The target is the toxin co-regulated pilus biosynthesis Q family protein of Salmonella enterica.

Target sequence: MSTPTPQLTGTPVKALSSGPEWKAAAGITLQESLTAWAEKADCPNGGHWIVIWQTPVDYLVEAPLTFRGSFESALDQVFDLYRPAEKRLYAEASRAQCLVSVTGRPVDR

Starting nanobody, numbered sequentially rather than by an antibody scheme: QVQLVETGGGLVQPGGSLRLSCTASGFTFSKKPMTWYRQAPGKQRELVAVIARKDNHGNYTDSVRGRFTISRDNTKNMVYLQMNSLKPEDTAVYYCNVSGGNSWGQGTQVTVSS

Computed backbone of the complex, before any changes:
């Protein structure tokens, strides 16, 4: 095969690197990291997202974290990573309001 | 310690306007999103509006969108809520807070009645 096409070979390399990157630095809180992400996240309805933190619970990021994908996918990944934490955090995202609400109580959806 | 002082409430007729102010201290104001909540008697405190830290970009609940405007002045450590076209259902004690905050001020009473 002198010139492989990604479609024929099923080569996933391009898809593996797709999408924006979301980093949380060690030594910065989760709240601060997600606040910064939201400012760079375009909302489908125009403008950018805002994260509000409606709980006193927060965590220091202990080691650098990197997620890839949409803003909402990165949120899903980071809250999934923190699911086993002692005081669990819950997030609800509204595309209509461009708002992420972080609470200490479960999302009822 | 975080301190929040709300002012500007009062009695107003339906269709009237009020401007609430919140003076904030005890944290780096310009680095935090700010919020307004309200609580009617016998009801849970509910979110009204939120404002981003770096610009005057505000997001609102549906019940107040188009009538209320949140704004901030980072040089004075103040956040505001301009309330227009007030309705009786807007009657509540209004509180500001900081994203991540666990302290509350006394709030300011807004009463919309003829």

Every structure and outcome here is computed, with binding judged by a predicted score and never measured.

What do the binder substitutions D55Y, S99G and G100F do to the starting template? Asp55 in CDR2 hydrogen-bonds to target His48. In CDR3, Ser99 bonds to target Gln31, and both Ser99 and Gly100 bond to the target's Trp53 backbone.

Result: The mutant is inferior by the score and has no reliable pose. Removing two polar side chains may cost hydrogen bonds.

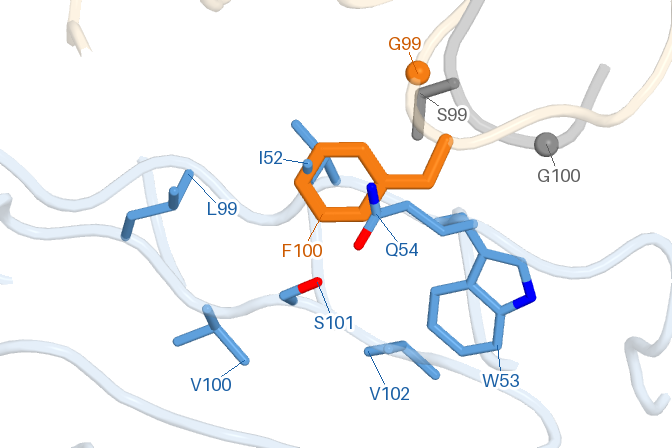
G100F and S99G overlaid on the template pose near target Ile52, Trp53 and Gln54, with old side chains gray, new ones orange and target residues blue. Dashes in these pictures mark polar contacts in a single prediction; the text counts only contacts that most of the models share.

How do I51S, D55Y and N59D fare in CDR2? Ile51 grazes target Ile50, Asp55 bonds to target His48, and Asn59 bonds to the target backbone at Gln97 and Cys98.

Result: Predicted affinity falls sharply, and the pose is uncertain. One possible reason is that aspartate cannot donate hydrogen bonds as asparagine does.

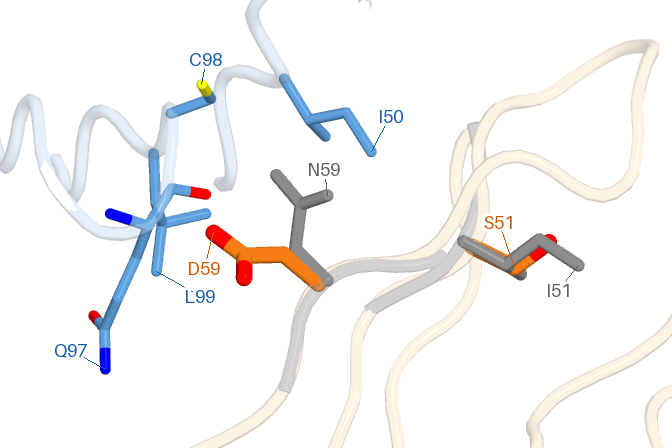
N59D and I51S overlaid on the template pose near target Ile50, Gln97 and Cys98.

What about R53K, S99D and G100N? Arg53 in CDR2 forms salt bridges with Glu32 and Glu39 on the target's helix, while Ser99 and Gly100 hold the target's Trp53 backbone.

Result: The mutant is far inferior by the score, with no dependable pose. Lysine keeps the charge but may not span both glutamates.

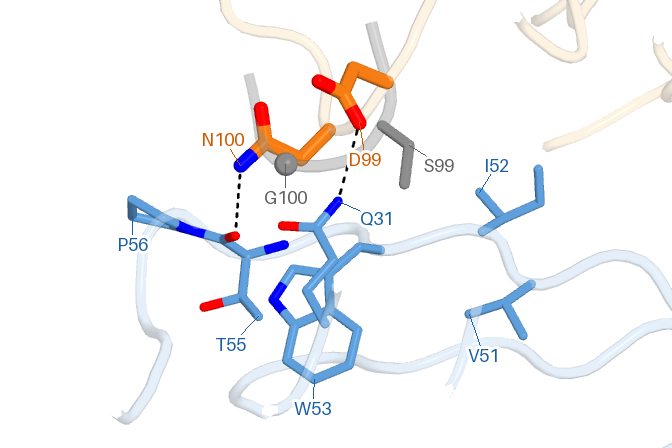
S99D and G100N near target Gln31, Ile52 and Trp53.

What follows from D55P and H57T? Asp55 bonds to target His48. His57, also in CDR2, lies against target Gly47, His48 and Ile50 and bonds to the His48 backbone.

Result: The pair is predicted to diminish binding, and placement is uncertain. Both substitutions probably weaken the hold on this target loop.

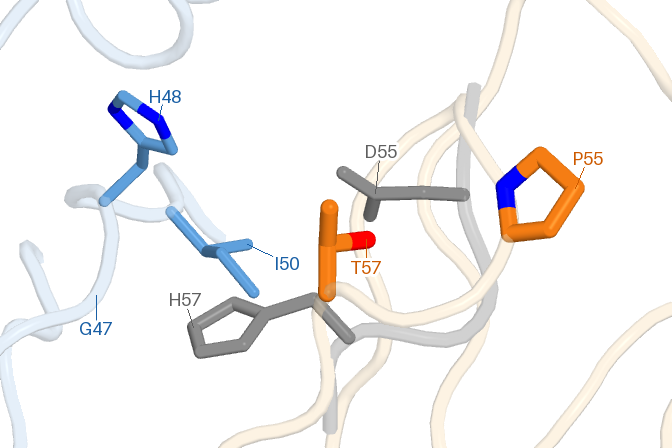
H57T and D55P near target Gly47, His48 and Ile50.

How does the template respond to P33N and S99D? Pro33 in CDR1 rests on target Thr35, and Ser99 bonds to target Gln31 and the Trp53 backbone.

Result: Predicted affinity rises greatly, and this mutant becomes the template. Asn33 bonds to the target's Val51 backbone. Asp99 gives up target Gln31 but keeps the Trp53 bond and packs against Ile52 and Trp53. Binder Asn102 now meets target Pro56, while Arg53 retains its salt bridges but loses its packing on target Glu39. A better grip along the target strand may explain the gain, though neither substitution is tested alone.

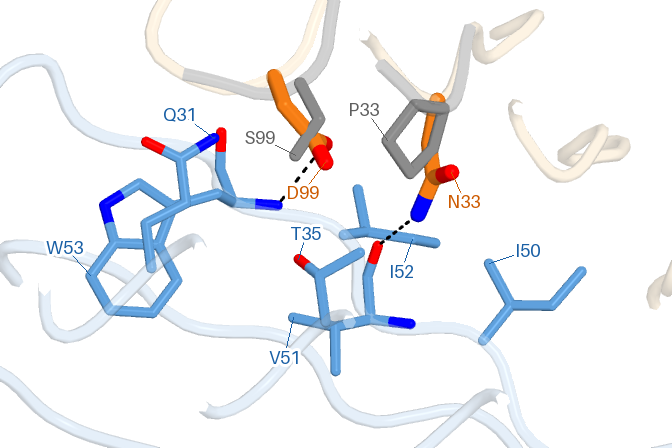
S99D and P33N near target Gln31, Thr35, Val51 and Trp53.

What do K54R, H57R and N102G bring? Lys54 in CDR2 brushes target Glu39, His57 covers target Gly47, His48 and Ile50, and Asn102 in CDR3 rests on target Pro56.

Result: They are predicted to diminish binding greatly. Arg54 gains a salt bridge with target Glu39, but Arg57 holds only His48, Gly102 has no stable contact, and Asp55 loses its bond. The losses apparently outweigh the new charge pair.

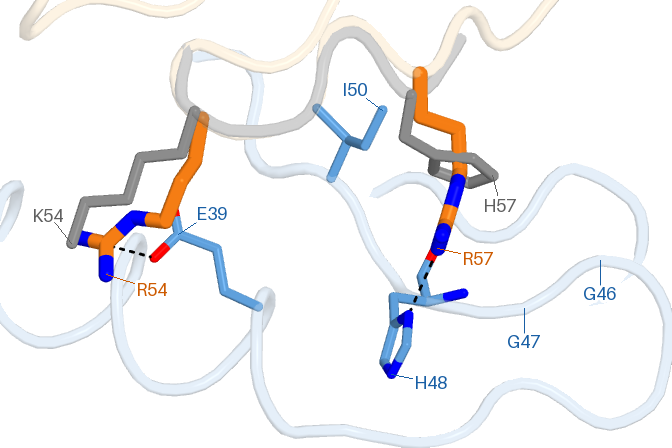
H57R and K54R near target Glu39, His48 and Ile50.

What happens with N33S, T35N and D99S? Asn33 bonds to the target's Val51 backbone, binder Thr35 in CDR1 grazes target Ile52, and Asp99 engages target Ile52 and Trp53.

Result: By the score this is far inferior, and no clear pose emerges. Serine may be too short to replace either Asn33 or Asp99.

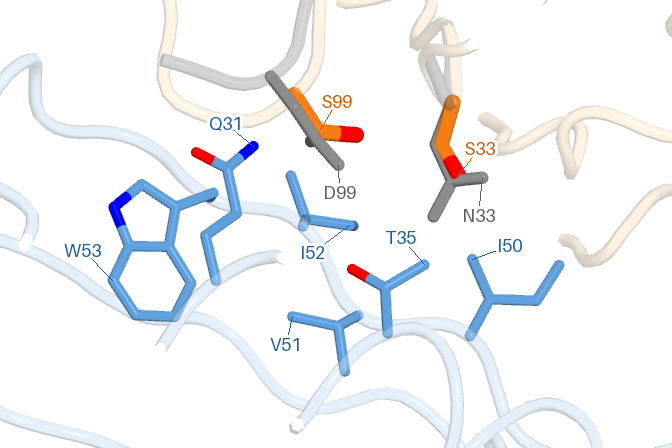
D99S and N33S overlaid on the template pose near target Val51, Ile52 and Trp53.

And D99S with N102G? Asp99 packs on target Ile52 and Trp53, and Asn102 on target Pro56.

Result: Predicted affinity falls steeply. Ser99 still bonds to the target's Trp53 backbone, but packing disappears at both positions, suggesting that the hydrogen bond alone is not enough.

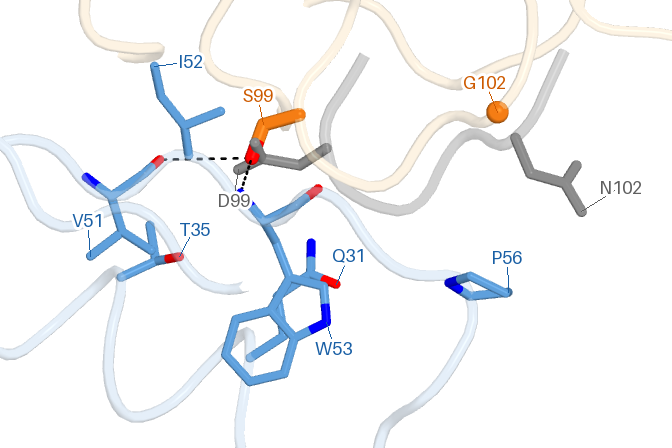
D99S and N102G near target Ile52, Trp53 and Pro56.

How do T35W, H57S and G100K compare? Binder Thr35 skims target Ile52, His57 lies along the target's His48 loop, and Gly100 pairs backbone to backbone with target Trp53.

Result: The mutant is far inferior by the score, its pose unresolved. Two larger side chains may crowd the target strand, while serine offers less surface than histidine.

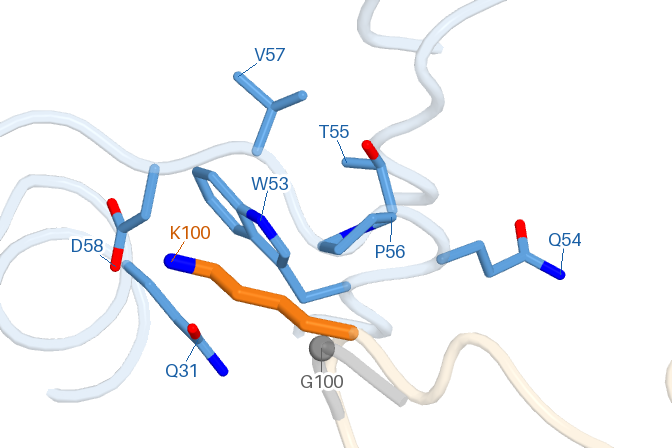
G100K overlaid on the template pose near target Trp53, Gln54 and Thr55.

What is the effect of K54N, V98I and G100S? Lys54 lightly touches target Glu39, Val98 in CDR3 grazes target Trp53, and Gly100 bonds to that residue's backbone.

Result: A large fall in affinity is predicted. Asn54 bonds to target Glu39 and Ser100 keeps the backbone bond, but Ile98 makes no lasting contact. Asp99 loses target Ile52 and Asn102 loses target Pro56, so CDR3 may have shifted.

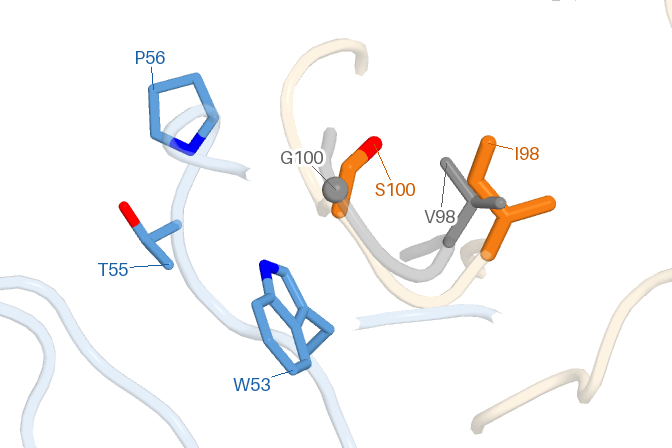
G100S and V98I near target Trp53, Thr55 and Pro56.

What comes of N33Y, R53E and G100I? Asn33 and Gly100 bond to the target strand's backbone, and Arg53 pairs with target Glu32 and Glu39.

Result: These are predicted to diminish binding severely, and the pose is unreliable. Glu53 would bring a negative charge toward two others, a likely source of repulsion.

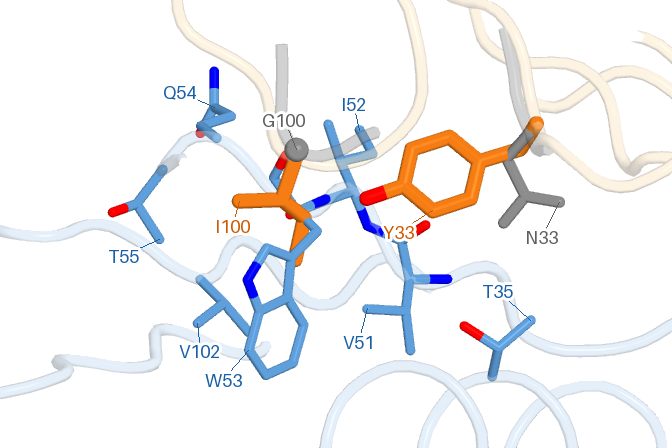
G100I and N33Y overlaid on the template pose near target Thr35, Val51 and Trp53.

How do V50H, R53W and H57L perform? Val50 in CDR2 packs on target Ile50 and Ile52, Arg53 bridges the target's glutamates, and His57 contacts target Gly47, His48 and Ile50.

Result: Predicted affinity falls a long way, with no settled pose. Tryptophan cannot form salt bridges, and polar histidine probably suits the two isoleucines poorly.

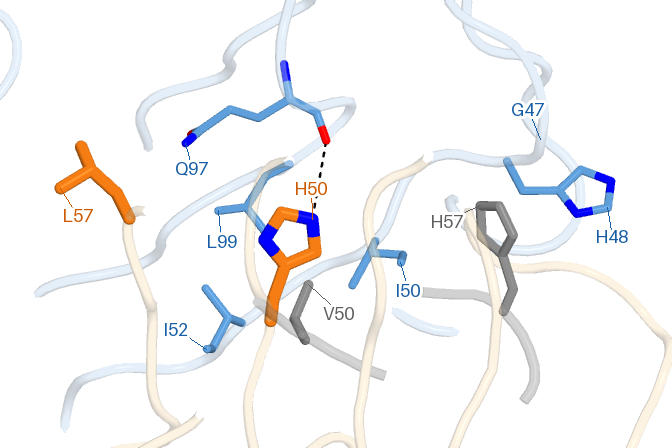
V50H and H57L near target His48, Ile50 and Ile52.

What do N33W, T35V and D55T change? Asn33 bonds to target Val51, binder Thr35 brushes target Ile52, and Asp55 bonds to and packs on target His48.

Result: The score marks the mutant as far inferior, and its placement is doubtful. Tryptophan may be unable to reproduce asparagine's close backbone bond.

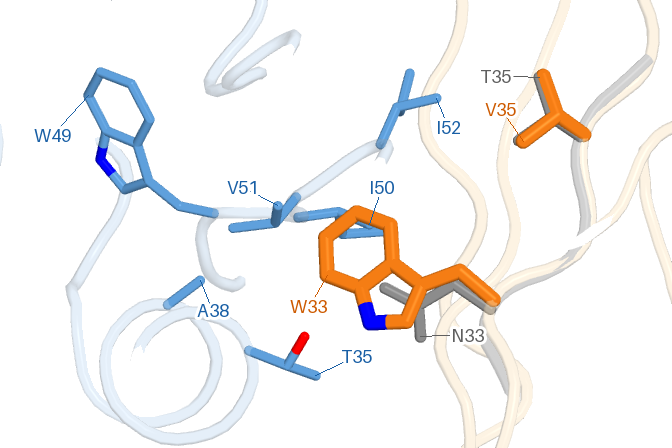
N33W and T35V overlaid on the template pose near target Thr35, Val51 and Ile52.

What about N33T with V98Y? Asn33 bonds to the target's Val51 backbone, and Val98 grazes target Trp53.

Result: Predicted affinity falls. Thr33 only brushes target Ile50 and Val51, Tyr98 finds no steady partner, and Asn102 leaves target Pro56. Threonine may lack the reach for the backbone bond.

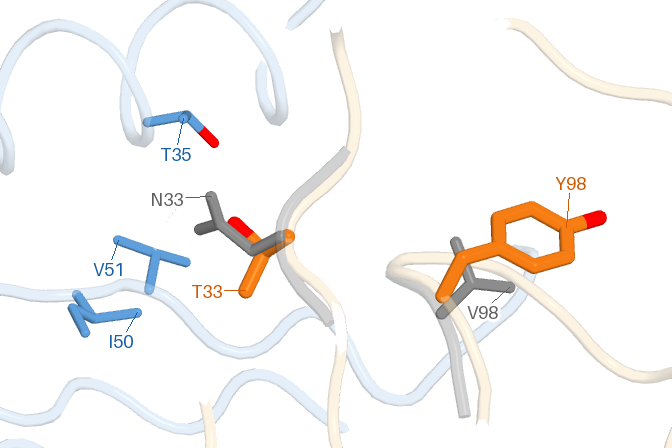
N33T and V98Y near target Thr35, Ile50 and Val51.

How do R53L, G58D and G100S affect the template? Arg53 pairs with target Glu32 and Glu39, Gly58 in CDR2 skims target Ile50, and Gly100 bonds to target Trp53.

Result: The mutant is far inferior by the score and cannot be placed reliably. Losing the salt bridges is a plausible cause.

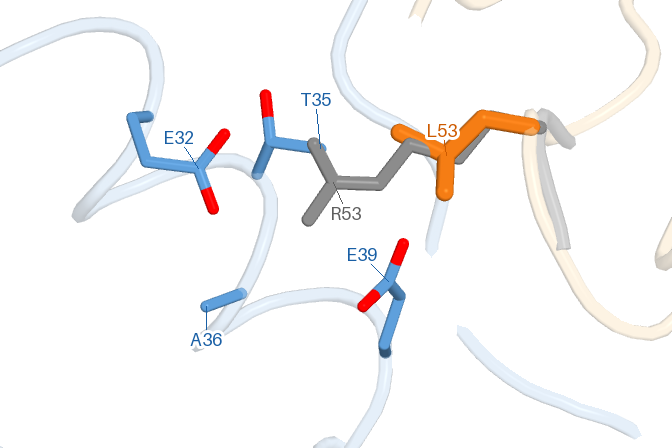
R53L overlaid on the template pose near target Glu32, Thr35 and Glu39.

What follows from N33D, T35L and K54P? Asn33 bonds to the target's Val51 backbone, while binder Thr35 and Lys54 lightly touch target Ile52 and Glu39, respectively.

Result: Predicted affinity falls heavily, and the pose is unclear. Aspartate lacks asparagine's hydrogen-bond donor, and proline may distort CDR2.

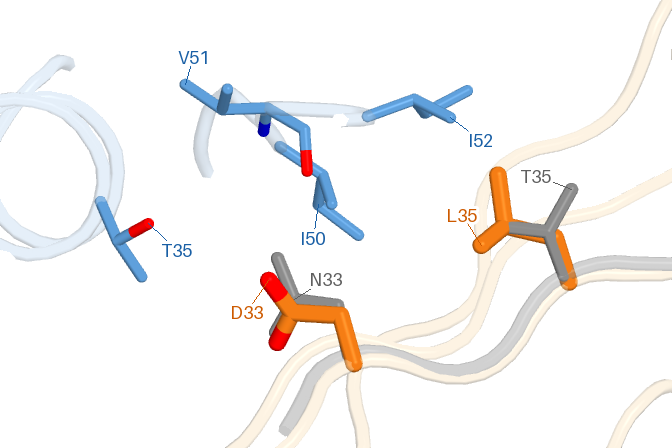
N33D and T35L overlaid on the template pose near target Val51 and Ile52.

What happens with N33V, A52Q and G100Q? Asn33 and Gly100 bond to the target backbone, and Ala52 in CDR2 sits against target Ile50.

Result: The trio is predicted to diminish binding greatly, with no trustworthy pose. Valine's side chain cannot hydrogen-bond, and the glutamines may need more room than is available.

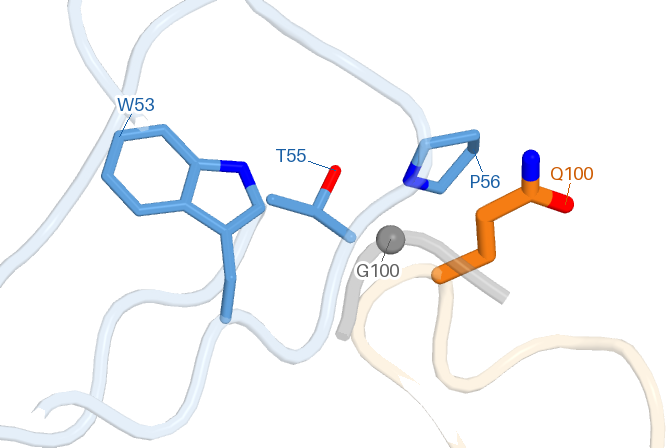
G100Q overlaid on the template pose near target Trp53, Thr55 and Pro56.

How do K31R, K32R and H57N fare? In CDR1, Lys31 has no stable contact and Lys32 grazes target Gln31. His57 packs along the target's His48 loop and bonds to its backbone.

Result: This mutant is far inferior by the score. Neither arginine engages the target steadily, and Asn57 merely brushes target Gly47 and Ile50. Losing the histidine's contacts is the likeliest reason.

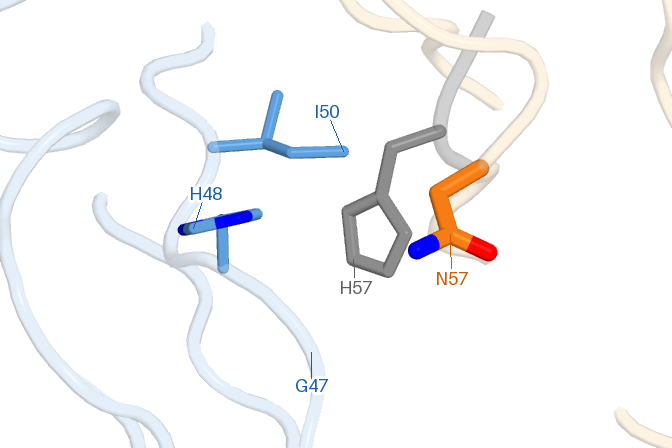
H57N near target Gly47, His48 and Ile50.

What do K31R, G58S and G101W do? Lys31 and CDR3's Gly101 lack stable contacts, and Gly58 skims target Ile50.

Result: They are predicted to boost binding, and all three join the template. Arg31 lightly touches target Glu32, Ser58 target Ile50, and Trp101 target Trp53 and Thr55. Asn59 and Asp99 lose their packing on target Leu99 and Ile52, respectively. These faint new contacts do not clearly explain the gain.

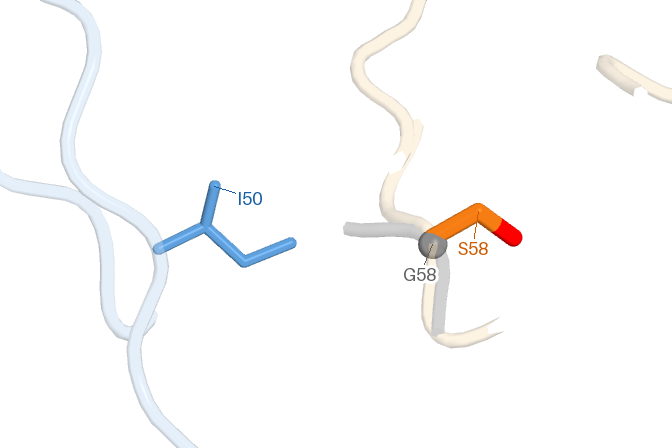
G58S near target Ile50.

The best design carries K31R, P33N, G58S, S99D and G101W. It has a confidently modelled interface and is far superior to the start by the score.

Final sequence: QVQLVETGGGLVQPGGSLRLSCTASGFTFSRKNMTWYRQAPGKQRELVAVIARKDNHSNYTDSVRGRFTISRDNTKNMVYLQMNSLKPEDTAVYYCNVDGWNSWGQGTQVTVSS

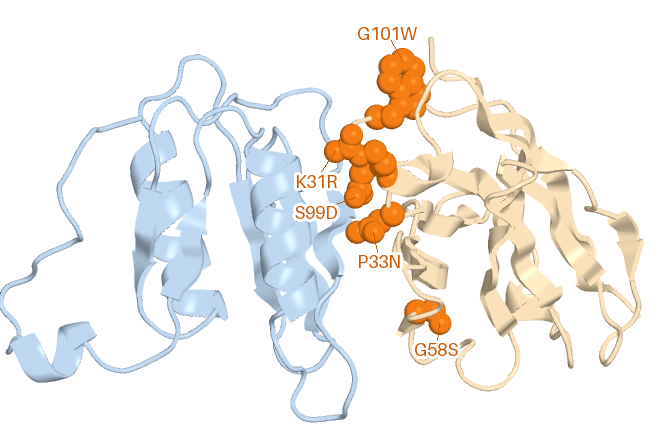
The final complex, with the target pale blue, the binder pale orange and side chains that differ from the start as orange spheres.

The predictions favor a binder that grips the target strand from Ile50 to Trp53. Its backbone takes hydrogen bonds from short polar side chains, binder Asn33 and Asp99, and from the backbone of Gly100. The target's two isoleucines suit compact or nonpolar partners: binder Thr35, Leu47, Val50 and Ala52. Around this core, positive Arg53 pairs with target Glu32 and Glu39, while Asp55 and the ring of His57 hold the target's His48 loop. Binder Tyr37 and Asn59 bond to target Gln54 and Gln97, respectively, and Asn102 rests on target Pro56.

The predictions argue against replacing Asn33, Arg53 or His57, adding a side chain at Gly100, or trading established packing for one new polar contact. They leave room for change at binder positions 31, 58 and 101. Because every mutant combines substitutions, each single-position preference remains an inference.